Substitutions in a minibinder against a Chloroflexota amino acid-binding protein

The target is an amino acid-binding protein from a Chloroflexota bacterium.

Target sequence: MIKTTQVTAFLENRPGRLLYLLNVLADARINLIAHNIVDASDFGIVHLLVDDPQRALEVMRDARMTCSSTTVLQVLVPDEPGAFVERVLKPLAAAGINIEYSYAYSGTCSGEARIILKVDDVERGQEVLADLKSA

Starting binder sequence: DRNKRLARTLIAAIKELFSDEDAEVRRKVDEAIEKIEDKMEDDGVSDEEFFKYFEEIKEAMKEIAEELGDEELLENVEYLFEIFLAPLER

All structures here are computed models, so every effect on binding is a prediction rather than a measurement.

The variant A13M/E16D is predicted to bind more weakly than the starting design, our first reference. In the reference's first helix, Ala13 sits against target Phe10, Phe43 and Ile45, while Glu16 hydrogen-bonds to target Gln6, Thr8, Thr70 and Tyr101. The variant cannot be placed reliably. Methionine may be too bulky, or aspartate too short to reach those partners.

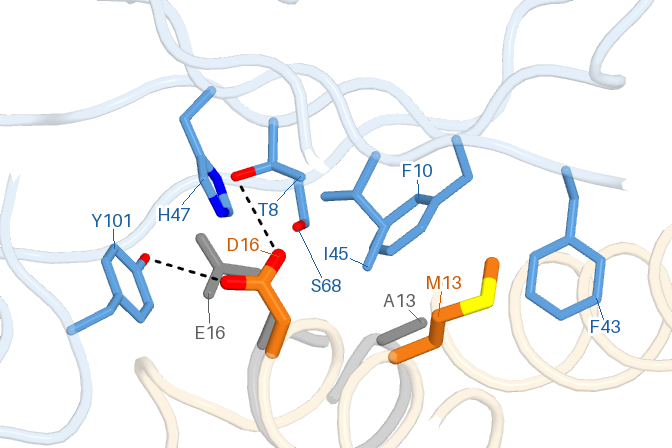
E16D and A13M near target Thr8, Phe10, Phe43 and Tyr101, with old side chains gray, new ones orange and target residues blue. These views use one predicted model apiece and draw its polar contacts as dashes; the text goes by what most predictions agree on, which may be fewer bonds.

E16I/L17P/L80K/R90Q is also predicted to bind worse, and its position on the target is uncertain. It removes the binder's polar Glu16 along with Leu17 and Leu80, which both touch target Phe10. Proline could disrupt the first helix, and lysine brings charge to a hydrophobic patch, so several explanations fit.

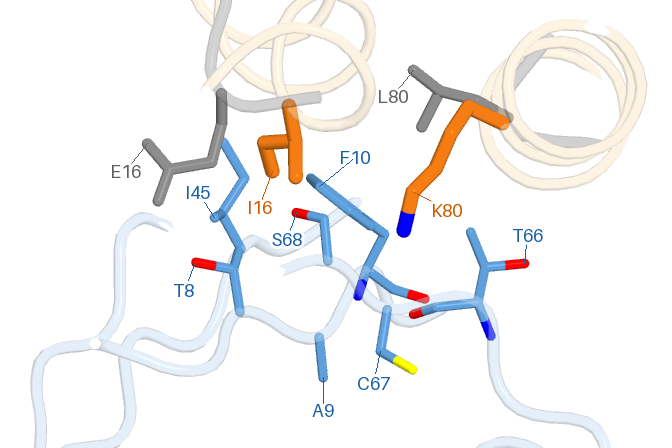
E16I and L80K, laid onto the earlier design's pose, near target Thr8, Phe10, Ile45 and Thr66.

E72F leaves predicted binding about the same. In the binder's fourth helix, Glu72 forms a salt bridge with target Arg61, and phenylalanine rests against that arginine instead. The two interactions seem to be of similar value, and the reference stays.

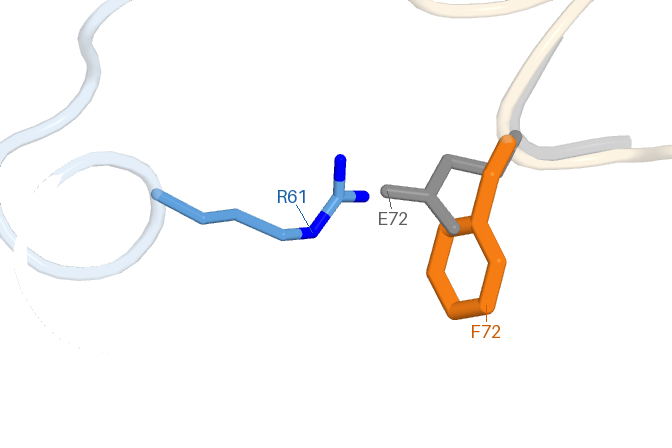
E72F beside target Arg61.

With P87L, the binder is predicted to bind more tightly. Pro87, late in the fourth helix, has no lasting contact with the target, whereas leucine reaches target Asp42. The added contact may help, as may restoring a backbone NH to the helix, even though binder Ala13 loses touch with target Phe43. This variant becomes the reference.

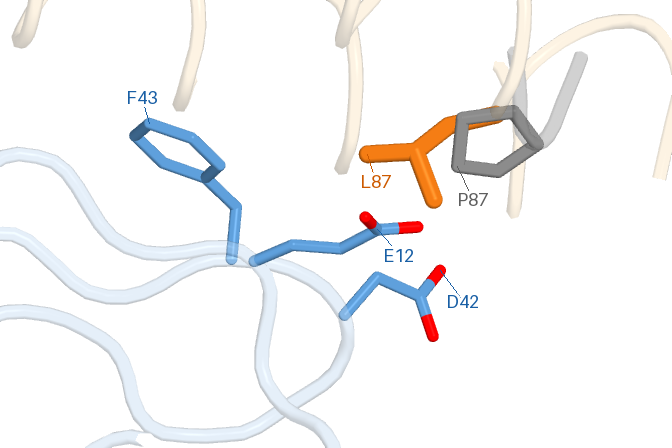
P87L near target Glu12, Asp42 and Phe43.

E72F/Y79R is predicted to bind better still, and both substitutions are kept. Binder Phe72 lies against target Arg61 and Cys67, while binder Glu75 takes over the salt bridge to Arg61. Binder position 79 moves its contact from target Thr66 to Arg64. Two nearby positive charges would ordinarily repel, but arginines can stack, which may offset the cost. The earlier neutral result for E72F points toward Arg79 or the combination, although that reference lacked Leu87.

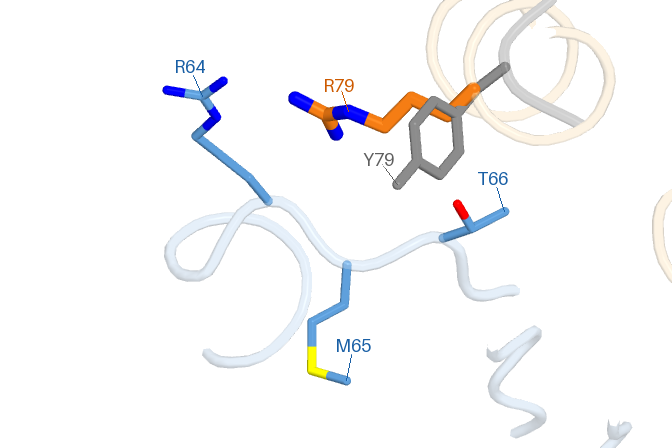
Y79R near target Arg64, Met65 and Thr66.

R2Q/A13V is predicted to bind far more weakly. Glutamine at binder position 2 gives up the salt bridge to target Asp42. Val13 adds target Ile45 to alanine's contacts with Phe10 and Phe43, but binder Glu16 loses its hydrogen bonds to target Gln6 and Thr70, and binder Glu75 its salt bridge. The branched valine may shift the helix, though the lost charge could matter as much.

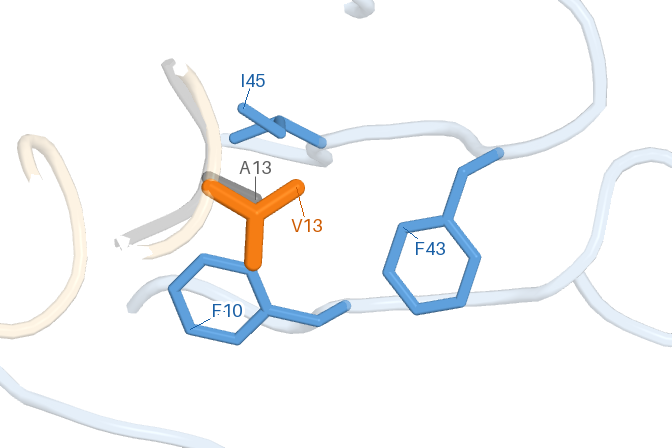
A13V near target Phe10, Phe43 and Ile45.

For T9A/E59Q the prediction is tighter binding, making it the new reference. Binder Thr9 rests on target Ala40 and Phe43, which alanine only grazes, and position 59 in the third helix is away from the interface. Binder Asn76 shifts from target Thr66 to Cys67. The contacts do not clearly explain the gain, although alanine generally suits a helix better than threonine.

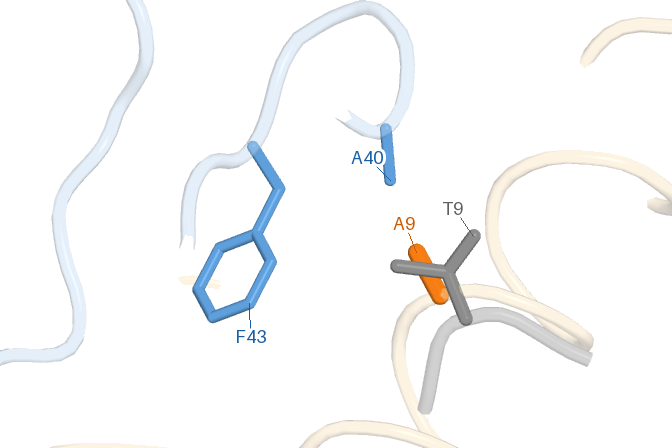
T9A near target Ala40 and Phe43.

E16L/E75K is predicted to bind much worse. In the reference, binder Glu16 hydrogen-bonds to target Gln6, Thr8, His47 and Tyr101. Leucine touches target Phe10, Ile45 and His47 but cannot make those bonds. Lysine at binder position 75 reverses the charge and loses the salt bridge to target Arg61. Either loss of polar pairing could be responsible.

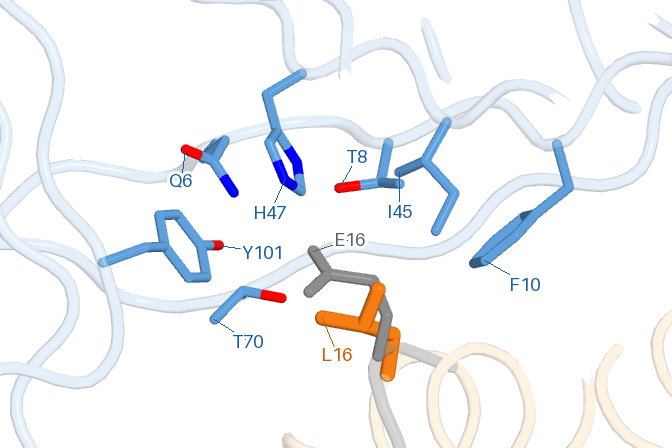
E16L among target Gln6, Thr8, Phe10, His47 and Tyr101.

Weaker binding is predicted for A9D/N76I. Binder Asp9, like alanine, only brushes target Ala40 and Phe43, but brings a charge near these nonpolar residues. Binder Ile76 touches target Thr66 and Cys67, yet cannot reproduce asparagine's hydrogen bond to the Cys67 backbone. Binder Ser19 also loses its bond to target Thr70. The hydrophobic contact may be a poor exchange for those bonds.

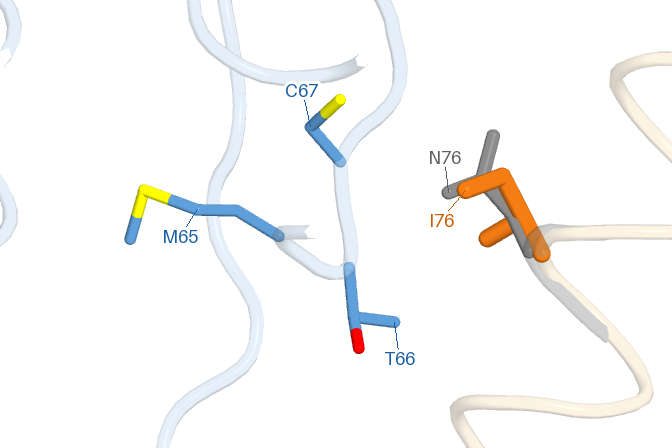
N76I near target Met65, Thr66 and Cys67.

E16Y/N76D/R79Q/I83L is predicted to bind far worse, with no dependable bound arrangement. All the replaced binder residues touch the target, including Arg79 at target Arg64 and Thr66, and Ile83 at target Phe43. Tyrosine may not fit where Glu16 does, and aspartate lacks the donor group of Asn76, but their effects cannot be separated.

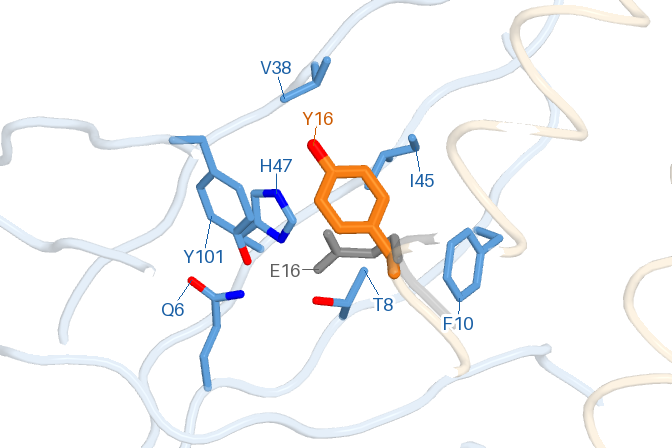
E16Y among target Gln6, Thr8, Phe10, His47 and Tyr101.

E37L/E63N makes essentially no difference to predicted binding. These positions in the binder's second and third helices make no sustained target contact before or after, which probably explains the result. Neither substitution is kept.

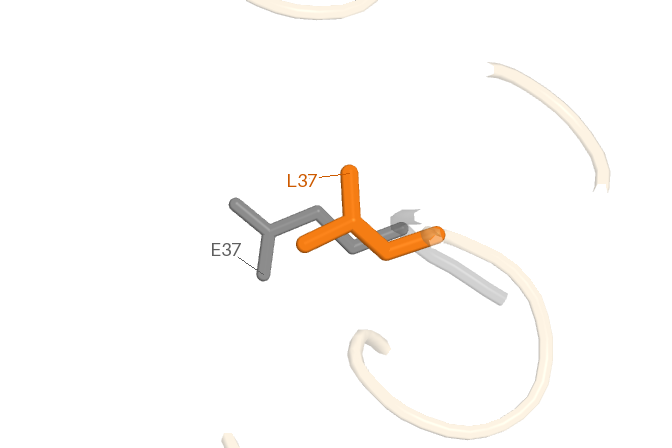
E37L, with no target residue close enough to be drawn.

L17I/F72Y is predicted to bind much more weakly, conservative as it looks. Binder Ile17 still touches target Phe10. Binder Phe72 contacts target Leu57, Arg61 and Cys67, whereas tyrosine retains only Arg61. Its hydroxyl may suit this partly hydrophobic site poorly, though isoleucine's branching could also disturb the first helix.

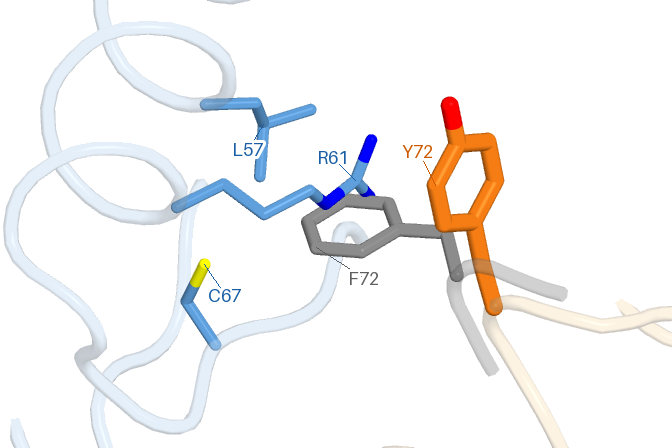
F72Y near target Leu57, Arg61 and Cys67.

The variant R5E/A12W/E16A/R90Y is predicted to bind worse. Binder position 5 only skims target Ser41 either way. Binder Ala12 hardly reaches target Ile45, while tryptophan spreads over Val38, Ala40, Phe43 and Ile45. However, binder Ala16 keeps only its contact with target Phe10, and Tyr90 loses arginine's salt bridge to target Glu12. The added hydrophobic surface apparently fails to make up for the lost polar interactions.

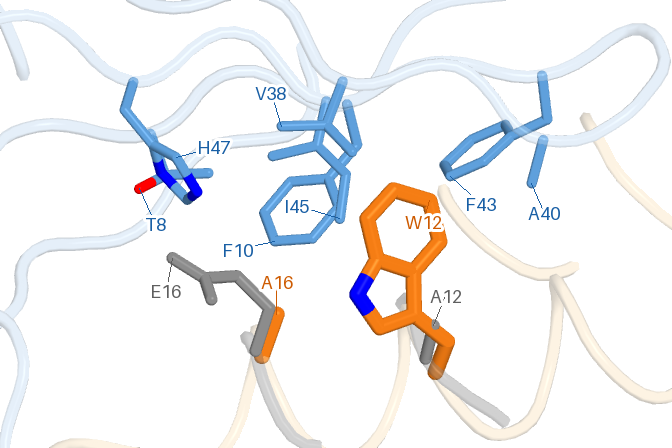
E16A and A12W near target Thr8, Phe10, Val38, Phe43 and Ile45.

Far weaker binding is predicted for R5T/E75W/L87K/R90Y. Binder Thr5 remains peripheral, while Trp75 trades the salt bridge with target Arg61 for contact with Arg64 and Met65. Binder Lys87 hydrogen-bonds to the backbone of target Asp42 but loses leucine's contact with Phe43, and Tyr90 again cannot pair with target Glu12. Any of these losses may contribute.

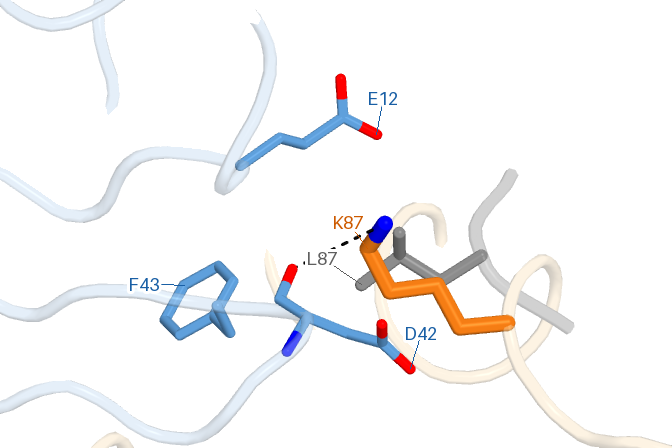
L87K near target Glu12, Asp42 and Phe43.

F72L/R79Y is predicted to bind much worse. Binder Leu72 keeps target Arg61 but loses Leu57 and Cys67, and the restored Tyr79 touches target Thr66 without Arg64. The salt bridge from binder Glu75 disappears too. This supports the value of Phe72 and Arg79 together without dividing the credit.

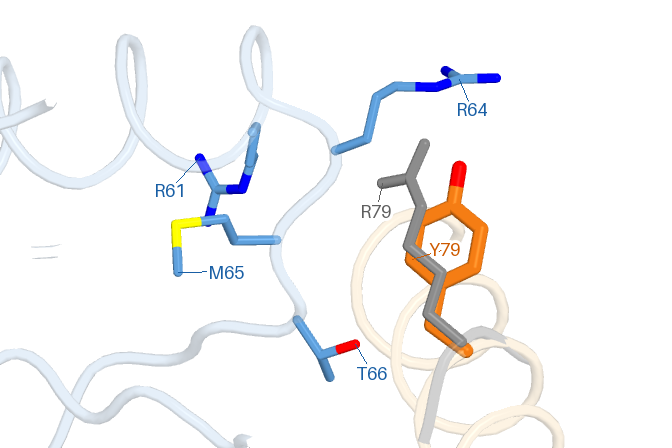
R79Y near target Arg61, Arg64, Met65 and Thr66.

K4A/E55N/I83Q/L85E is predicted to bind more tightly, and all its substitutions are carried forward. Only binder position 83 touches the target. Isoleucine there simply leans on target Phe43, whereas glutamine keeps that contact and hydrogen-bonds to target Glu12, Thr66 and the Phe10 backbone. An amide can both donate and accept hydrogen bonds, which suits this polar edge of the aromatic patch. Gln83 is the likeliest contributor, though it is not tested alone.

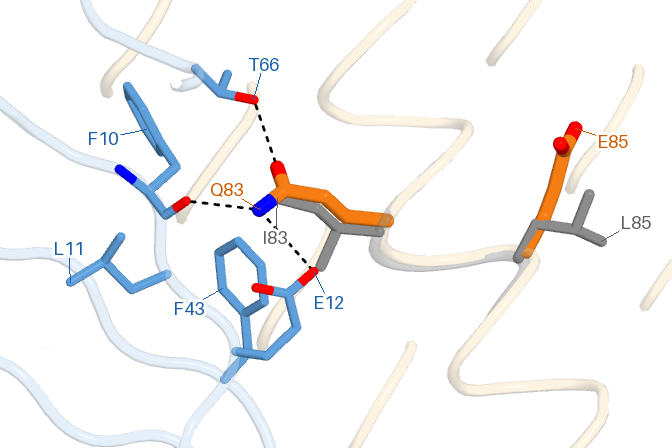
I83Q and L85E, with target Phe10, Leu11, Glu12, Phe43 and Thr66.

A12P/L17I/R79A/L80A is predicted to bind far more weakly, and its placement is unreliable. Proline probably disturbs the binder's first helix, where Leu17 meets target Phe10. The alanines remove binder Arg79, which now hydrogen-bonds to the backbone of target Arg64, and binder Leu80, which covers target Phe10, Phe43 and Thr66. Both interface helices may therefore be compromised.

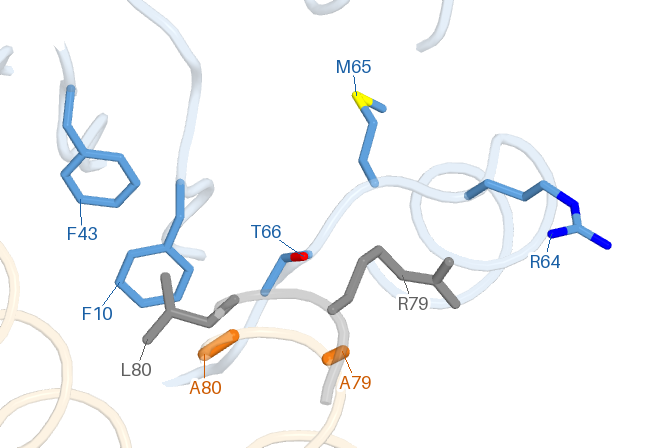
R79A and L80A near target Phe10, Phe43, Arg64, Met65 and Thr66.

R5N/L80Y is predicted to bind much worse. Binder position 5 remains marginal at target Ser41, while Tyr80 keeps target Phe10 and Phe43 but loses Thr66. Binder Glu16 loses its hydrogen bond to target Tyr101, and binder Arg79 its bond to the target Arg64 backbone. The larger ring may push the surrounding interface out of position, though R5N cannot be ruled out.

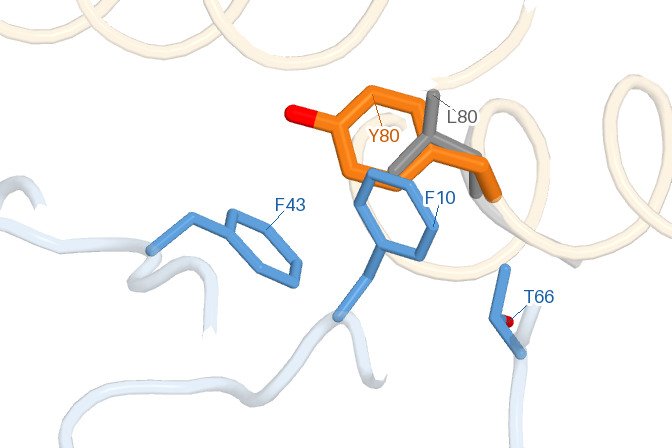
L80Y near target Phe10, Phe43 and Thr66.

The best design overall is thus the reference carrying K4A/T9A/E55N/E59Q/E72F/Y79R/I83Q/L85E/P87L. It has a confidently modelled interface and is predicted to bind far better than the starting design.

Final binder sequence: DRNARLARALIAAIKELFSDEDAEVRRKVDEAIEKIEDKMEDDGVSDEEFFKYFNEIKQAMKEIAEELGDEFLLENVERLFEQFEALLER

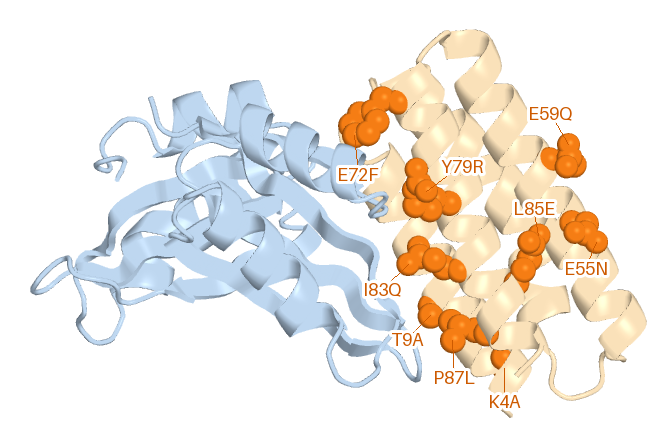
The final complex, with the target pale blue, the binder pale orange and side chains that differ from the start shown as orange spheres.

The predictions favor a binder that covers target Phe10 and Phe43 with nonpolar side chains and meets the polar groups around them. On the binder's first helix, that means small residues at 9 and 13, leucine at 17, arginine at 2 facing target Asp42, and glutamate at 16 bonding to target Thr8, His47 and Tyr101. Every variant that replaces Glu16 is predicted to bind worse, though each carries other substitutions. In the following loop, binder Ser19 and Asp20 supply hydrogen bonds to target Thr70 and Thr71.

On the binder's fourth helix, the predictions favor Phe72 and Glu75 at target Arg61, Asn76 at the target Cys67 backbone, and Arg79 along target Arg64 to Thr66. They also favor leucines at 80 and 87 against target Phe43, and an amide at 83 beside target Glu12. They discourage proline within the interface helices, extra bulk at 13 or 80, a smaller or more polar ring position 72, and giving up the polar groups at 16, 75 or 76 for hydrophobic contact. Since most variants combine substitutions, these preferences are firmer as a set than at any single position.